A binder for this site has to hold on to a helical surface crowded with charge. Acidic and basic side chains lie close together, with only a few hydrophobic ones among them, so a group that complements one residue may repel its neighbor. The target is a WXG100 family type VII secretion target from Streptomyces, and the binder is an antibody Fv. All structures and changes in binding described here are computed, and none has been tested by experiment.

Target sequence: MGMNGADLARLRELASKFDGDANQLQGLITSLQTACNDSGGYWTGGKAQQFRAEWESLKPTFDRFVETLRDAGRAARTNADNIDHATN

Starting design: VH: EVQLLESGGGLVQPGGSLRLSCAASGFFFSLYDMGWVRQAPGKGLEWVSSITLVSGRTYYADSVKGRFTISRDNSKNTLYLQMNSLRAEDTAVYYCAKLDYKSGSDAMAYWGQGTLVTVSS VL: DIQMTQSPSSLSASVGDRVTITCRASQYISSYLNWYQQKPGKAPKLLIYSASSLHSGVPSRFSGSGSGTDFTLTISSLQPEDFATYYCQQTRNYPWTFGQGTKVEIK

Co-folded model of the target and the binder:
């Protein structure tokens, strides 16, 4: 039943890592979406439209990864909190 | 600049239905969880419902479960609340909120102005 | 469901006073506690998230503390613009719940 204090600290670090990397991925998606939107000002035509459409079709998958990483981080933190509460 | 603009409030009879909309701008809507909070006149805040960014997992307060449906259209940057079987106790200002996820915690960081729903005979 | 109880329900204070508002959860919520400020006729604003973290743009006279079931919002030196109603909110478990509110009035 018992996790020692070092083990709890590592579990909380794992949760923080997932939260932090989820936020970094969100920032990356934001940056790419901004760049794609801006490209309309200098790149037009059928190939440009196809490129932007392909990004729009891919974006939901990346958005889901943000959600998945946050869910994983939350699960790890909930386990750490529950263990901490039960033993302290 | 994050902006949330609720609409669709009004006067409705008990048992009636109403659909609220929240138009979002100033951020990439599909990257954020969203929610509804209501406030009855002269009363405190009550969380009503939340929806996740992509999967659309939904959560409801017990007082509205089975009667209200939250939804989102990411292509229109719009959040919805379908309210059915309305009761007098549903009378409130309804706020749309953008959720920020910080340090593993959800927080309602930005709110709209609210739209008034009145359920009365 | 987790019930959130705020104390006091209302208080009167003078500009410059130290104001303390407490919030008690009916169950363990770790640090999943937010504080909001609401002025009459306006939407709420986030002040504190995760029990003690100051939201961007919020003056440093606001601080939050606590973990588990007992939480405190402190205004170190009350200003005229701080007269408002304050709400705590837990986000540990669905349904998310708010406290009943604390109205801070000018004495």
């Amino acid at each position: 039943m018992g996790m020692n204090g070092a083990d709890l600290a590592r579990l909380r670090e794992l949760a923080s890592k997932f939260d932090g990397d989820a936020n970094q991925l969100q920032g990356l998606i934001t940056s790419l979406q901004t760049a794609c939107n801006d490209s309309g000002g200098y790149w037009t035509g059928g190939k440009a439209q196809q490129f932007r459409a392909e990004w729009e079709s891919l974006k939901p998958t990346f958005d889901r990864f943000v959600e998945t990483l946050r869910d994983a981080g939350r699960a790890a933190r909930t386990n750490a909190d529950n263990i901490d509460h039960a033993t302290n | 600049e994050v902006q949330l603009l609720e609409s669709g409030g009004g006067l409705v009879q008990p048992g009636g239905s109403l659909r609220l909309s929240c138009a979002a701008s100033g951020f990439f809507f599909s990257l954020y969880d969203m929610g509804w909070v209501r406030q009855a006149p002269g009363k405190g805040l009550e969380w009503v419902s939340s929806i996740t960014l992509v999967s659309g997992r939904t959560y409801y307060a017990d007082s509205v479960k089975g009667r209200f449906t939250i939804s989102r259209d990411n292509s229109k940057n719009t959040l919805y609340l379908q309210m059915n079987s309305l009761r007098a106790e549903d009378t409130a200002v309804y706020y749309c909120a953008k959720l920020d996820y910080k340090s593993g915690s959800d927080a309602m960081a930005y709110w709209g102005q609210g739209t008034l729903v009145t359920v009365s005979s | 469901d987790i019930q959130m109880t705020q104390s006091p329900s209302s208080l009167s204070a003078s500009v410059g006073d130290r104001v303390t508002i407490t919030c008690r959860a009916s169950q363990y919520i770790s640090s999943y506690l937010n504080w909001y400020q609401q002025k009459p006729g306006k939407a709420p604003k986030l002040l504190i998230y995760s029990a003690s973290s100051l939201h961007s743009g919020v003056p440093s006279r606001f601080s939050g503390s606590g973990s588990g079931t007992d939480f405190t919002l402190t205004i170190s030196s009350l200003q005229p613009e701080d007269f408002a109603t304050y709400y705590c909110q837990q986000t540990r478990n669905y349904p998310w719940t708010f406290g009943q509110g604390t109205k801070v009035e000018i004495k």

Heavy-chain residues carry the prefix H:, light-chain residues carry L:, and target residues have no prefix. Numbering runs sequentially along each chain and follows no antibody scheme.

In the starting model, CDR-H1 lies against Q26, I29, T30, Q33, K59 and D63, while CDR-H2 meets D63, R64, E67 and D71. CDR-H3 reaches D19, R70 and R74, and the light chain covers R77, D81, N82 and H85. Each trial makes one edit to the current lead, which at first is the starting design.

What does S to R at position H:55, in CDR-H2, do? The modelled interaction gets weaker, and the edit is dropped. The serine hydrogen-bonds to E67 through both its backbone and its side chain, whereas the arginine variant cannot be placed reliably on the target. Arginine might seem a natural partner for E67, but H:R57 already pairs with it and R64 is close by, so another positive charge may be unwelcome.

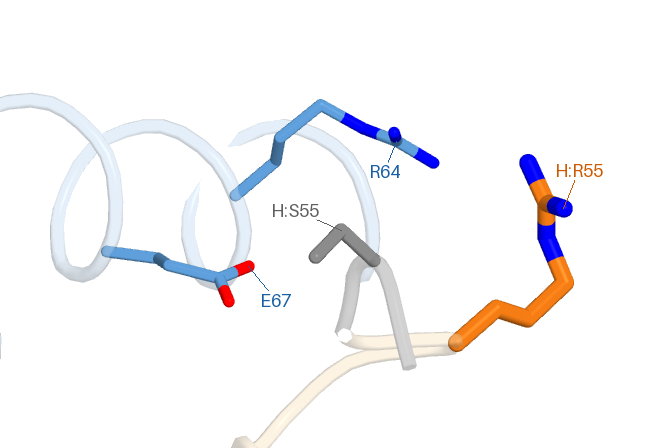
S to R at H:55 near R64 and E67, with the old side chain gray, the new one orange and target residues blue, as in all the close-ups. Dashes in these pictures mark polar contacts in a single prediction; the text follows the consensus of the predictions, so the two can differ.

How does G to L at position H:104, in CDR-H3, fare? Computed binding goes down sharply, so glycine stays. Its backbone hydrogen-bonds to D19, and with leucine the model finds no convincing arrangement of the complex. Glycine takes little room and allows backbone angles that other residues resist, and the loop may need either property.

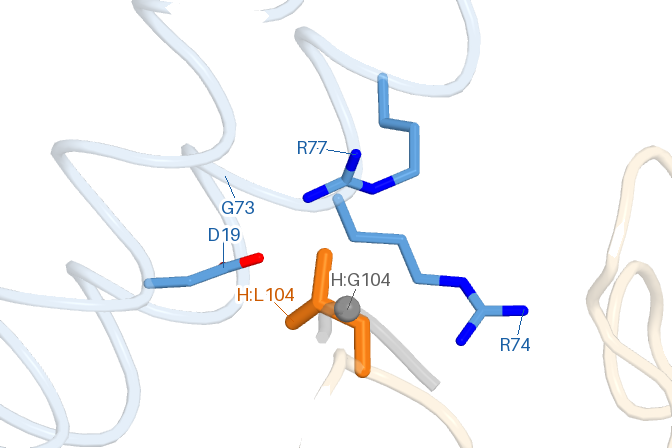
G to L at H:104, with D19, G73, R74 and R77.

What follows from L to P at position H:53, in CDR-H2? This variant is predicted to bind better and becomes the current lead. Leucine rests against D63 and E67, while proline touches only E67, and the backbone hydrogen bond from H:L31 to Q26 also disappears. Those losses do not explain a gain. Possibly the proline ring holds the loop in a shape that suits its neighbors' bonds to E67.

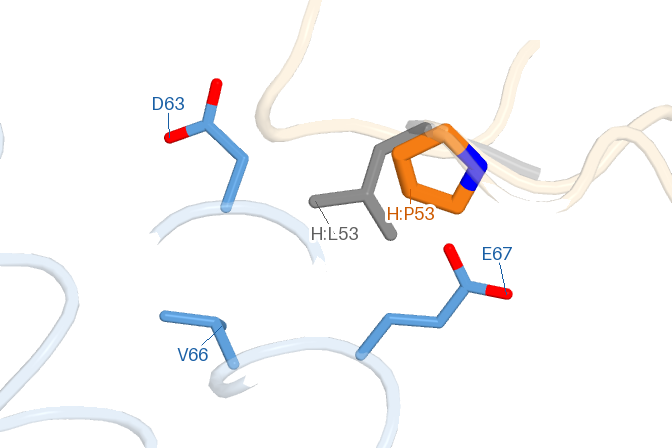
L to P at H:53, with D63, V66 and E67.

What is the effect of F to Y at position H:28, in CDR-H1? Computed binding is about the same, and the current lead is unchanged. Tyrosine keeps the ring's contact with T30 and Q33 and adds a hydrogen bond to T34, while H:Y32 gains one to Q26. Such bonds may bring little when the same groups could bond to water instead.

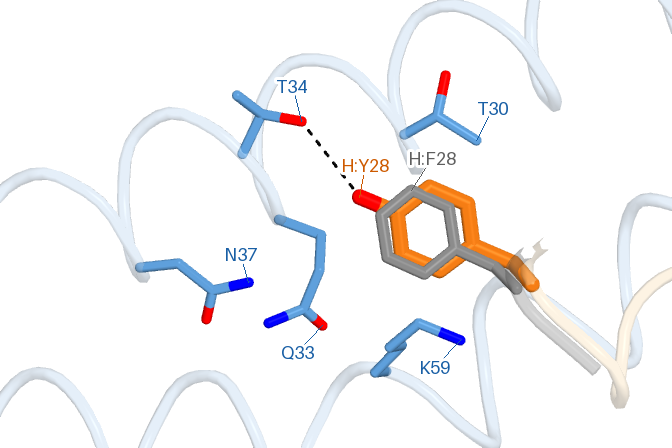
F to Y at H:28, with T30, Q33, T34, N37 and K59.

How does the light chain respond to R to S at position L:92, in CDR-L3? The edit is computed to be strongly unfavorable and is discarded. Arginine hydrogen-bonds to N82, but serine makes no lasting contact with the target, probably because it is too short. A backbone hydrogen bond from H:G104 to D19, absent in the current lead, reappears without making up the difference.

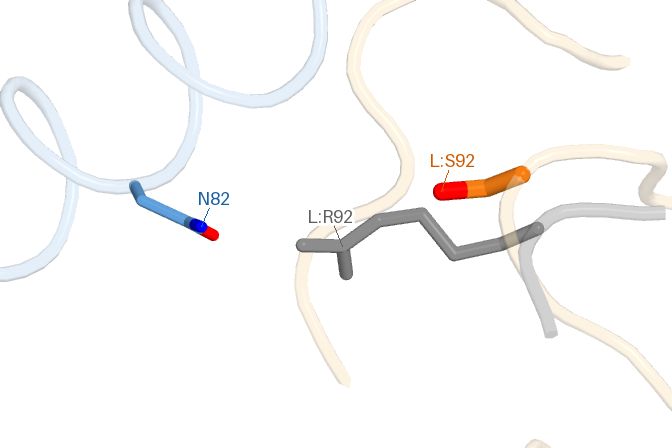
R to S at L:92, with N82.

What comes of L to F at position H:31, in CDR-H1? The modelled interaction gets stronger, and the edit is carried forward. Phenylalanine keeps leucine's contacts with Q26, I29 and D63 and extends to V66. Its backbone also hydrogen-bonds to R70, and H:Y32 gains a hydrogen bond to Q26. I29 and V66 offer a hydrophobic patch on this polar surface, and the larger ring plausibly covers it more fully.

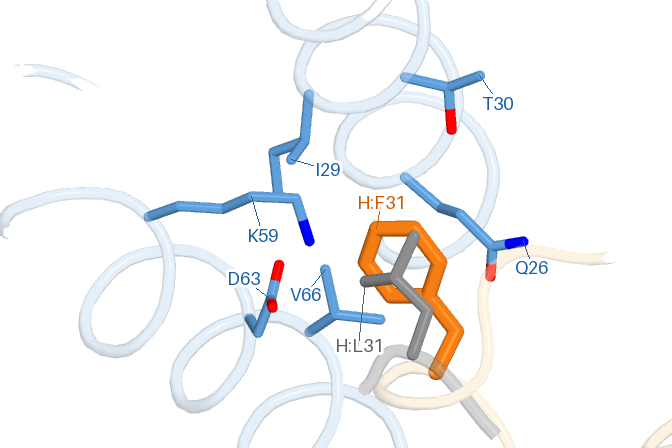
L to F at H:31, with Q26, I29, T30, K59, D63 and V66.

Where does Y to N at position H:101, in CDR-H3, take the design? It is predicted to bind worse, so tyrosine remains. The tyrosine hydrogen-bonds to D19 and lies against D19, R70 and R74. Asparagine contacts only R70, through packing and a backbone hydrogen bond. H:K102 picks up packing and a backbone hydrogen bond at N23, but these apparently cannot replace a ring that spans the acid and the arginines.

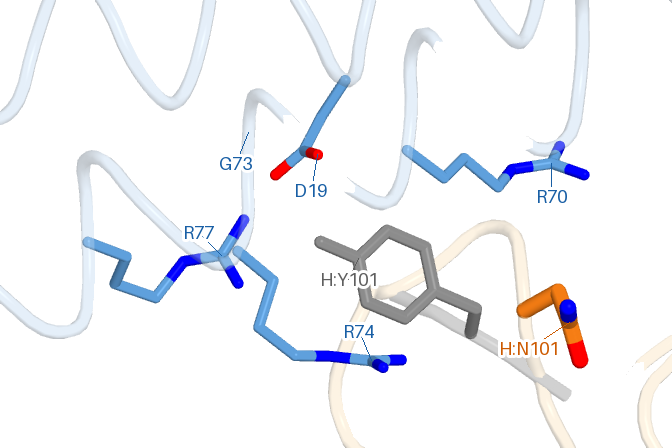
Y to N at H:101, with D19, R70, G73, R74 and R77.

What happens with V to F at position H:54, in CDR-H2? Computed binding falls a long way, and the edit is set aside. Valine nestles against D63 and R64 while its backbone hydrogen-bonds to E67. The phenylalanine variant has no dependable placement, so its contacts are unknown. A reasonable guess is that the loop sits too close to the helix to admit a ring here.

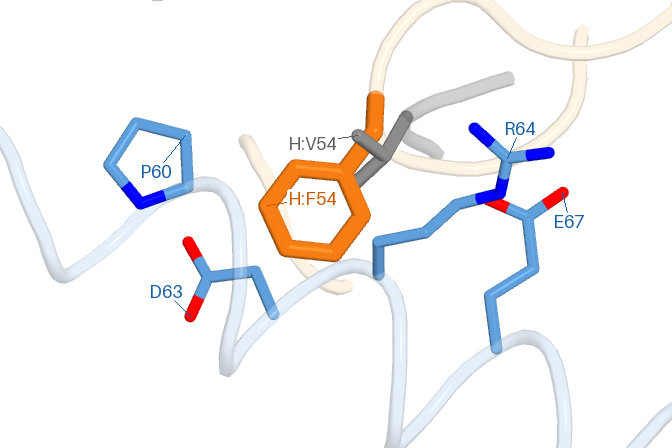
V to F at H:54, with the variant laid onto the earlier design's pose beside P60, D63, R64 and E67.

How does F to D at position H:28 turn out? The edit is computed to be favorable and joins the current lead. By this stage the phenylalanine touches only T30, and aspartate trades that contact for a salt bridge with K59. Across the interface, L:S30 also settles against D81. Pairing with the lysine's charge seems to be worth more than laying a ring on a threonine.

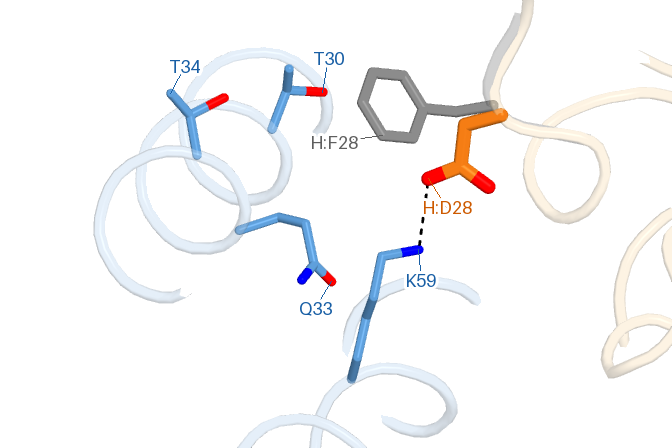
F to D at H:28, with T30, Q33, T34 and K59.

What does S to Y at position H:55 bring? The modelled interaction holds about steady, and serine is retained. Both residues lean on R64 and bond to E67 through the backbone. Tyrosine gives up serine's side-chain hydrogen bond to E67, packs against that residue instead and hydrogen-bonds to T68, in what looks like an even exchange. Since a large ring fits, size alone is unlikely to explain the earlier arginine result.

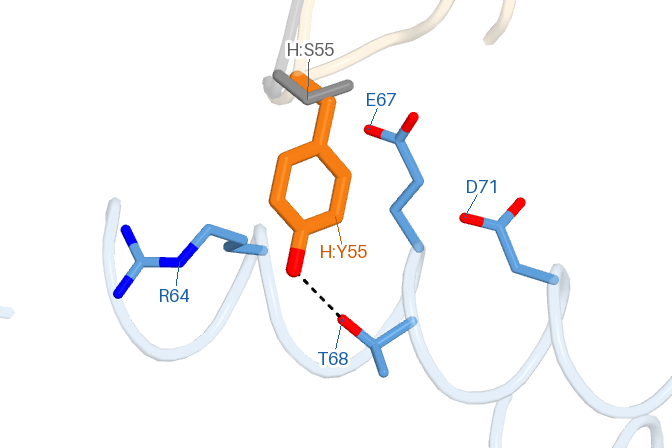
S to Y at H:55, with R64, E67, T68 and D71.

What about P to V at position H:53? The variant is predicted to bind much worse and is not kept. Proline sits against E67, but with valine the position of the antibody on the target becomes uncertain. The two residues are similar in size and both nonpolar, which suggests that proline's restraint on the backbone matters more than its bulk.

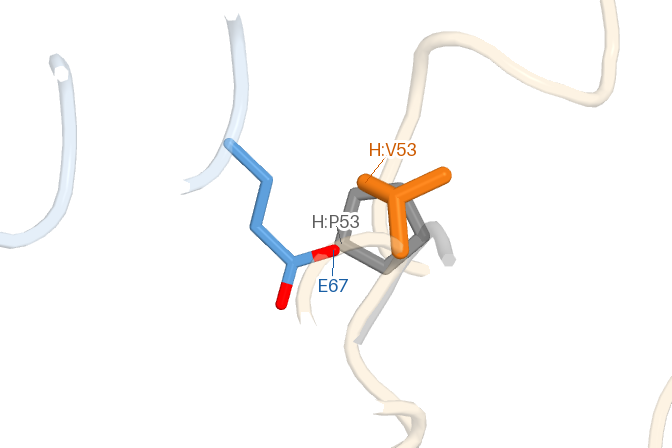
P to V at H:53, with the variant laid onto the earlier design's pose beside E67.

What results from Y to W at position H:101? Computed binding goes down, leaving the current lead as it is. Tryptophan still lies against R70 but loses tyrosine's contacts with D19 and R74, including the hydrogen bond to D19. Asparagine loses the same partners, so both a smaller and a larger residue point to the value of tyrosine's particular shape and hydroxyl.

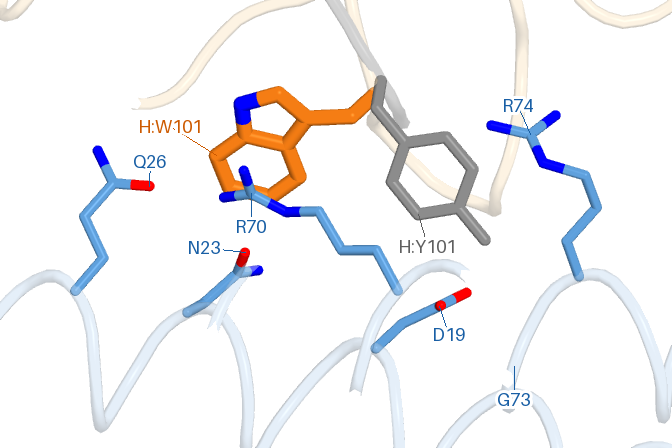
Y to W at H:101, with D19, N23, Q26, R70, G73 and R74.

What does the model make of H to Y at position L:55, in CDR-L2? Predicted binding is essentially unchanged, and the edit is not adopted. Neither residue keeps up any contact with the target. L:S30 loses its hydrogen bond and packing with D81 in this variant, with no evident cost overall.

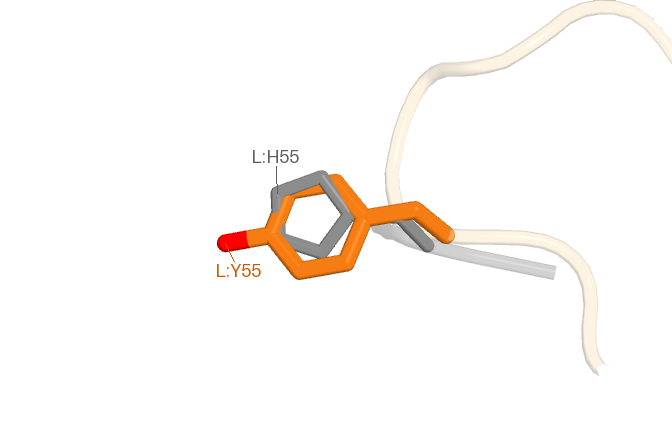
H to Y at L:55, with no target residue close enough to be drawn.

How does S to N at position L:30, in CDR-L1, play out? The modelled interaction weakens, so serine stays. Serine both hydrogen-bonds to D81 and fits against it, while asparagine keeps only the hydrogen bond. The larger amide may sit less comfortably here. Lost contact alone is a doubtful explanation, because the previous trial loses the D81 contacts at this position without a penalty.

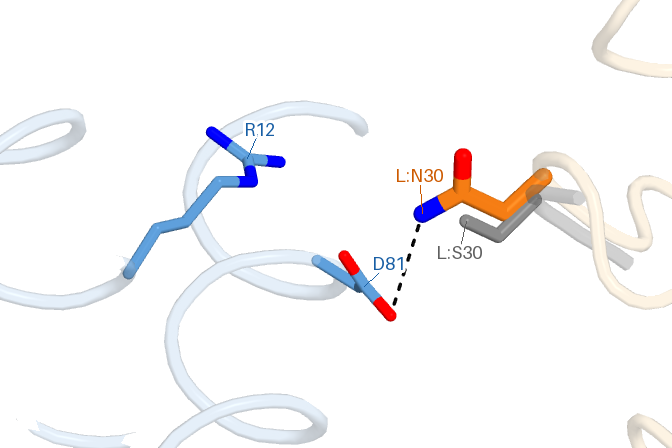
S to N at L:30, with R12 and D81.

What is the outcome of P to S at position H:53? It is computed to be highly unfavorable, and proline is kept. In place of proline's packing, serine hydrogen-bonds to E67 through its backbone and side chain, and H:Y101 gains a hydrogen bond to the backbone of R74. However, H:R57 loses its salt bridge with E67, and the acidic H:D33 ends up close to that same glutamate. The region seems to rearrange at a net cost, which fits the idea that proline organizes this loop better than leucine, valine or serine does.

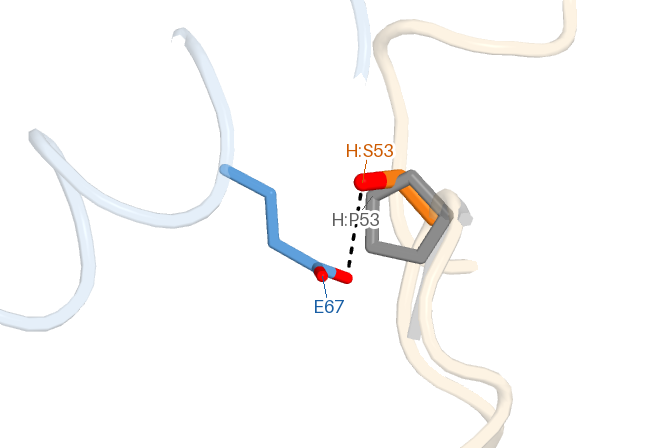
P to S at H:53, with E67.

How does the complex take R to Y at position H:57, in CDR-H2? Computed binding drops steeply, and arginine stays. It forms salt bridges with E67 and D71, which lie about a helical turn apart, and the tyrosine variant yields no trustworthy model of the complex. A neutral ring cannot balance those acids, so the loss of charge is the likely cause.

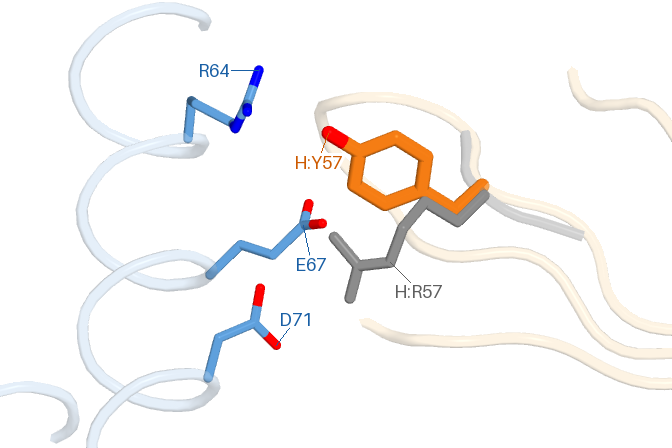
R to Y at H:57, with the variant laid onto the earlier design's pose beside R64, E67 and D71.

What does D to L at position H:28 do? The design is predicted to bind far worse, and aspartate remains. Leucine exchanges the salt bridge with K59 for contact with T30, and nearby H:S30 loses its own hydrogen bond to K59. Phenylalanine, tyrosine and leucine all lie against T30, whereas aspartate engages the lysine, which supports charge pairing as the useful feature here.

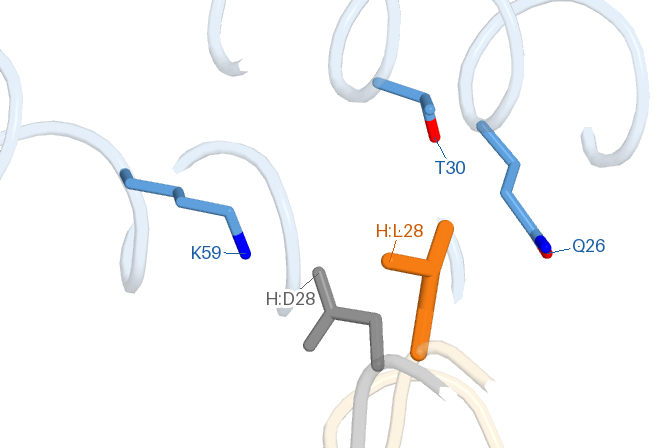
D to L at H:28, with Q26, T30 and K59.

The best design overall carries three heavy-chain edits: L to P at position H:53, L to F at position H:31 and F to D at position H:28. It is predicted to bind far better than the starting design, and its interface is modelled with confidence.

Final design: VH: EVQLLESGGGLVQPGGSLRLSCAASGFDFSFYDMGWVRQAPGKGLEWVSSITPVSGRTYYADSVKGRFTISRDNSKNTLYLQMNSLRAEDTAVYYCAKLDYKSGSDAMAYWGQGTLVTVSS VL: DIQMTQSPSSLSASVGDRVTITCRASQYISSYLNWYQQKPGKAPKLLIYSASSLHSGVPSRFSGSGSGTDFTLTISSLQPEDFATYYCQQTRNYPWTFGQGTKVEIK

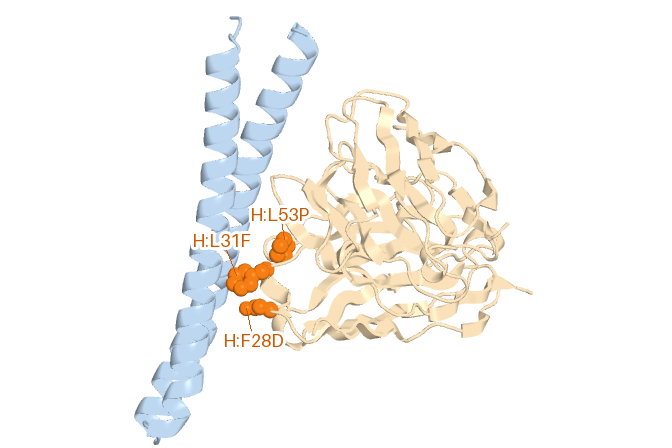
The whole final complex, with the target pale blue, the binder pale orange and the side chains that differ from the start as orange spheres.

The predictions favor a binder that matches this target's charges locally and covers its small hydrophobic patch. In CDR-H1, that means an acid at H:28 for K59, beside H:S30 bonding to K59 and D63, and an aromatic ring at H:31 over I29 and V66. CDR-H2 gathers around E67 and does best with proline at H:53, a compact valine at H:54 and arginine at H:57 to bridge E67 and D71. Either serine or tyrosine serves at H:55.

In CDR-H3, the models prefer tyrosine at H:101, spanning D19, R70 and R74, and glycine at H:104. H:D106 pairs with R74, although no trial tests it. On the light chain, they favor a small serine at L:30 beside D81 and a long arginine at L:92 to reach N82.

The predictions argue against extra bulk at H:54 or H:104, arginine at H:55, and the loss of proline at H:53, of the charges at H:28 and H:57, or of the reach at L:92. They also give little reason to add hydrogen bonds for their own sake, especially where doing so disturbs a salt bridge with E67.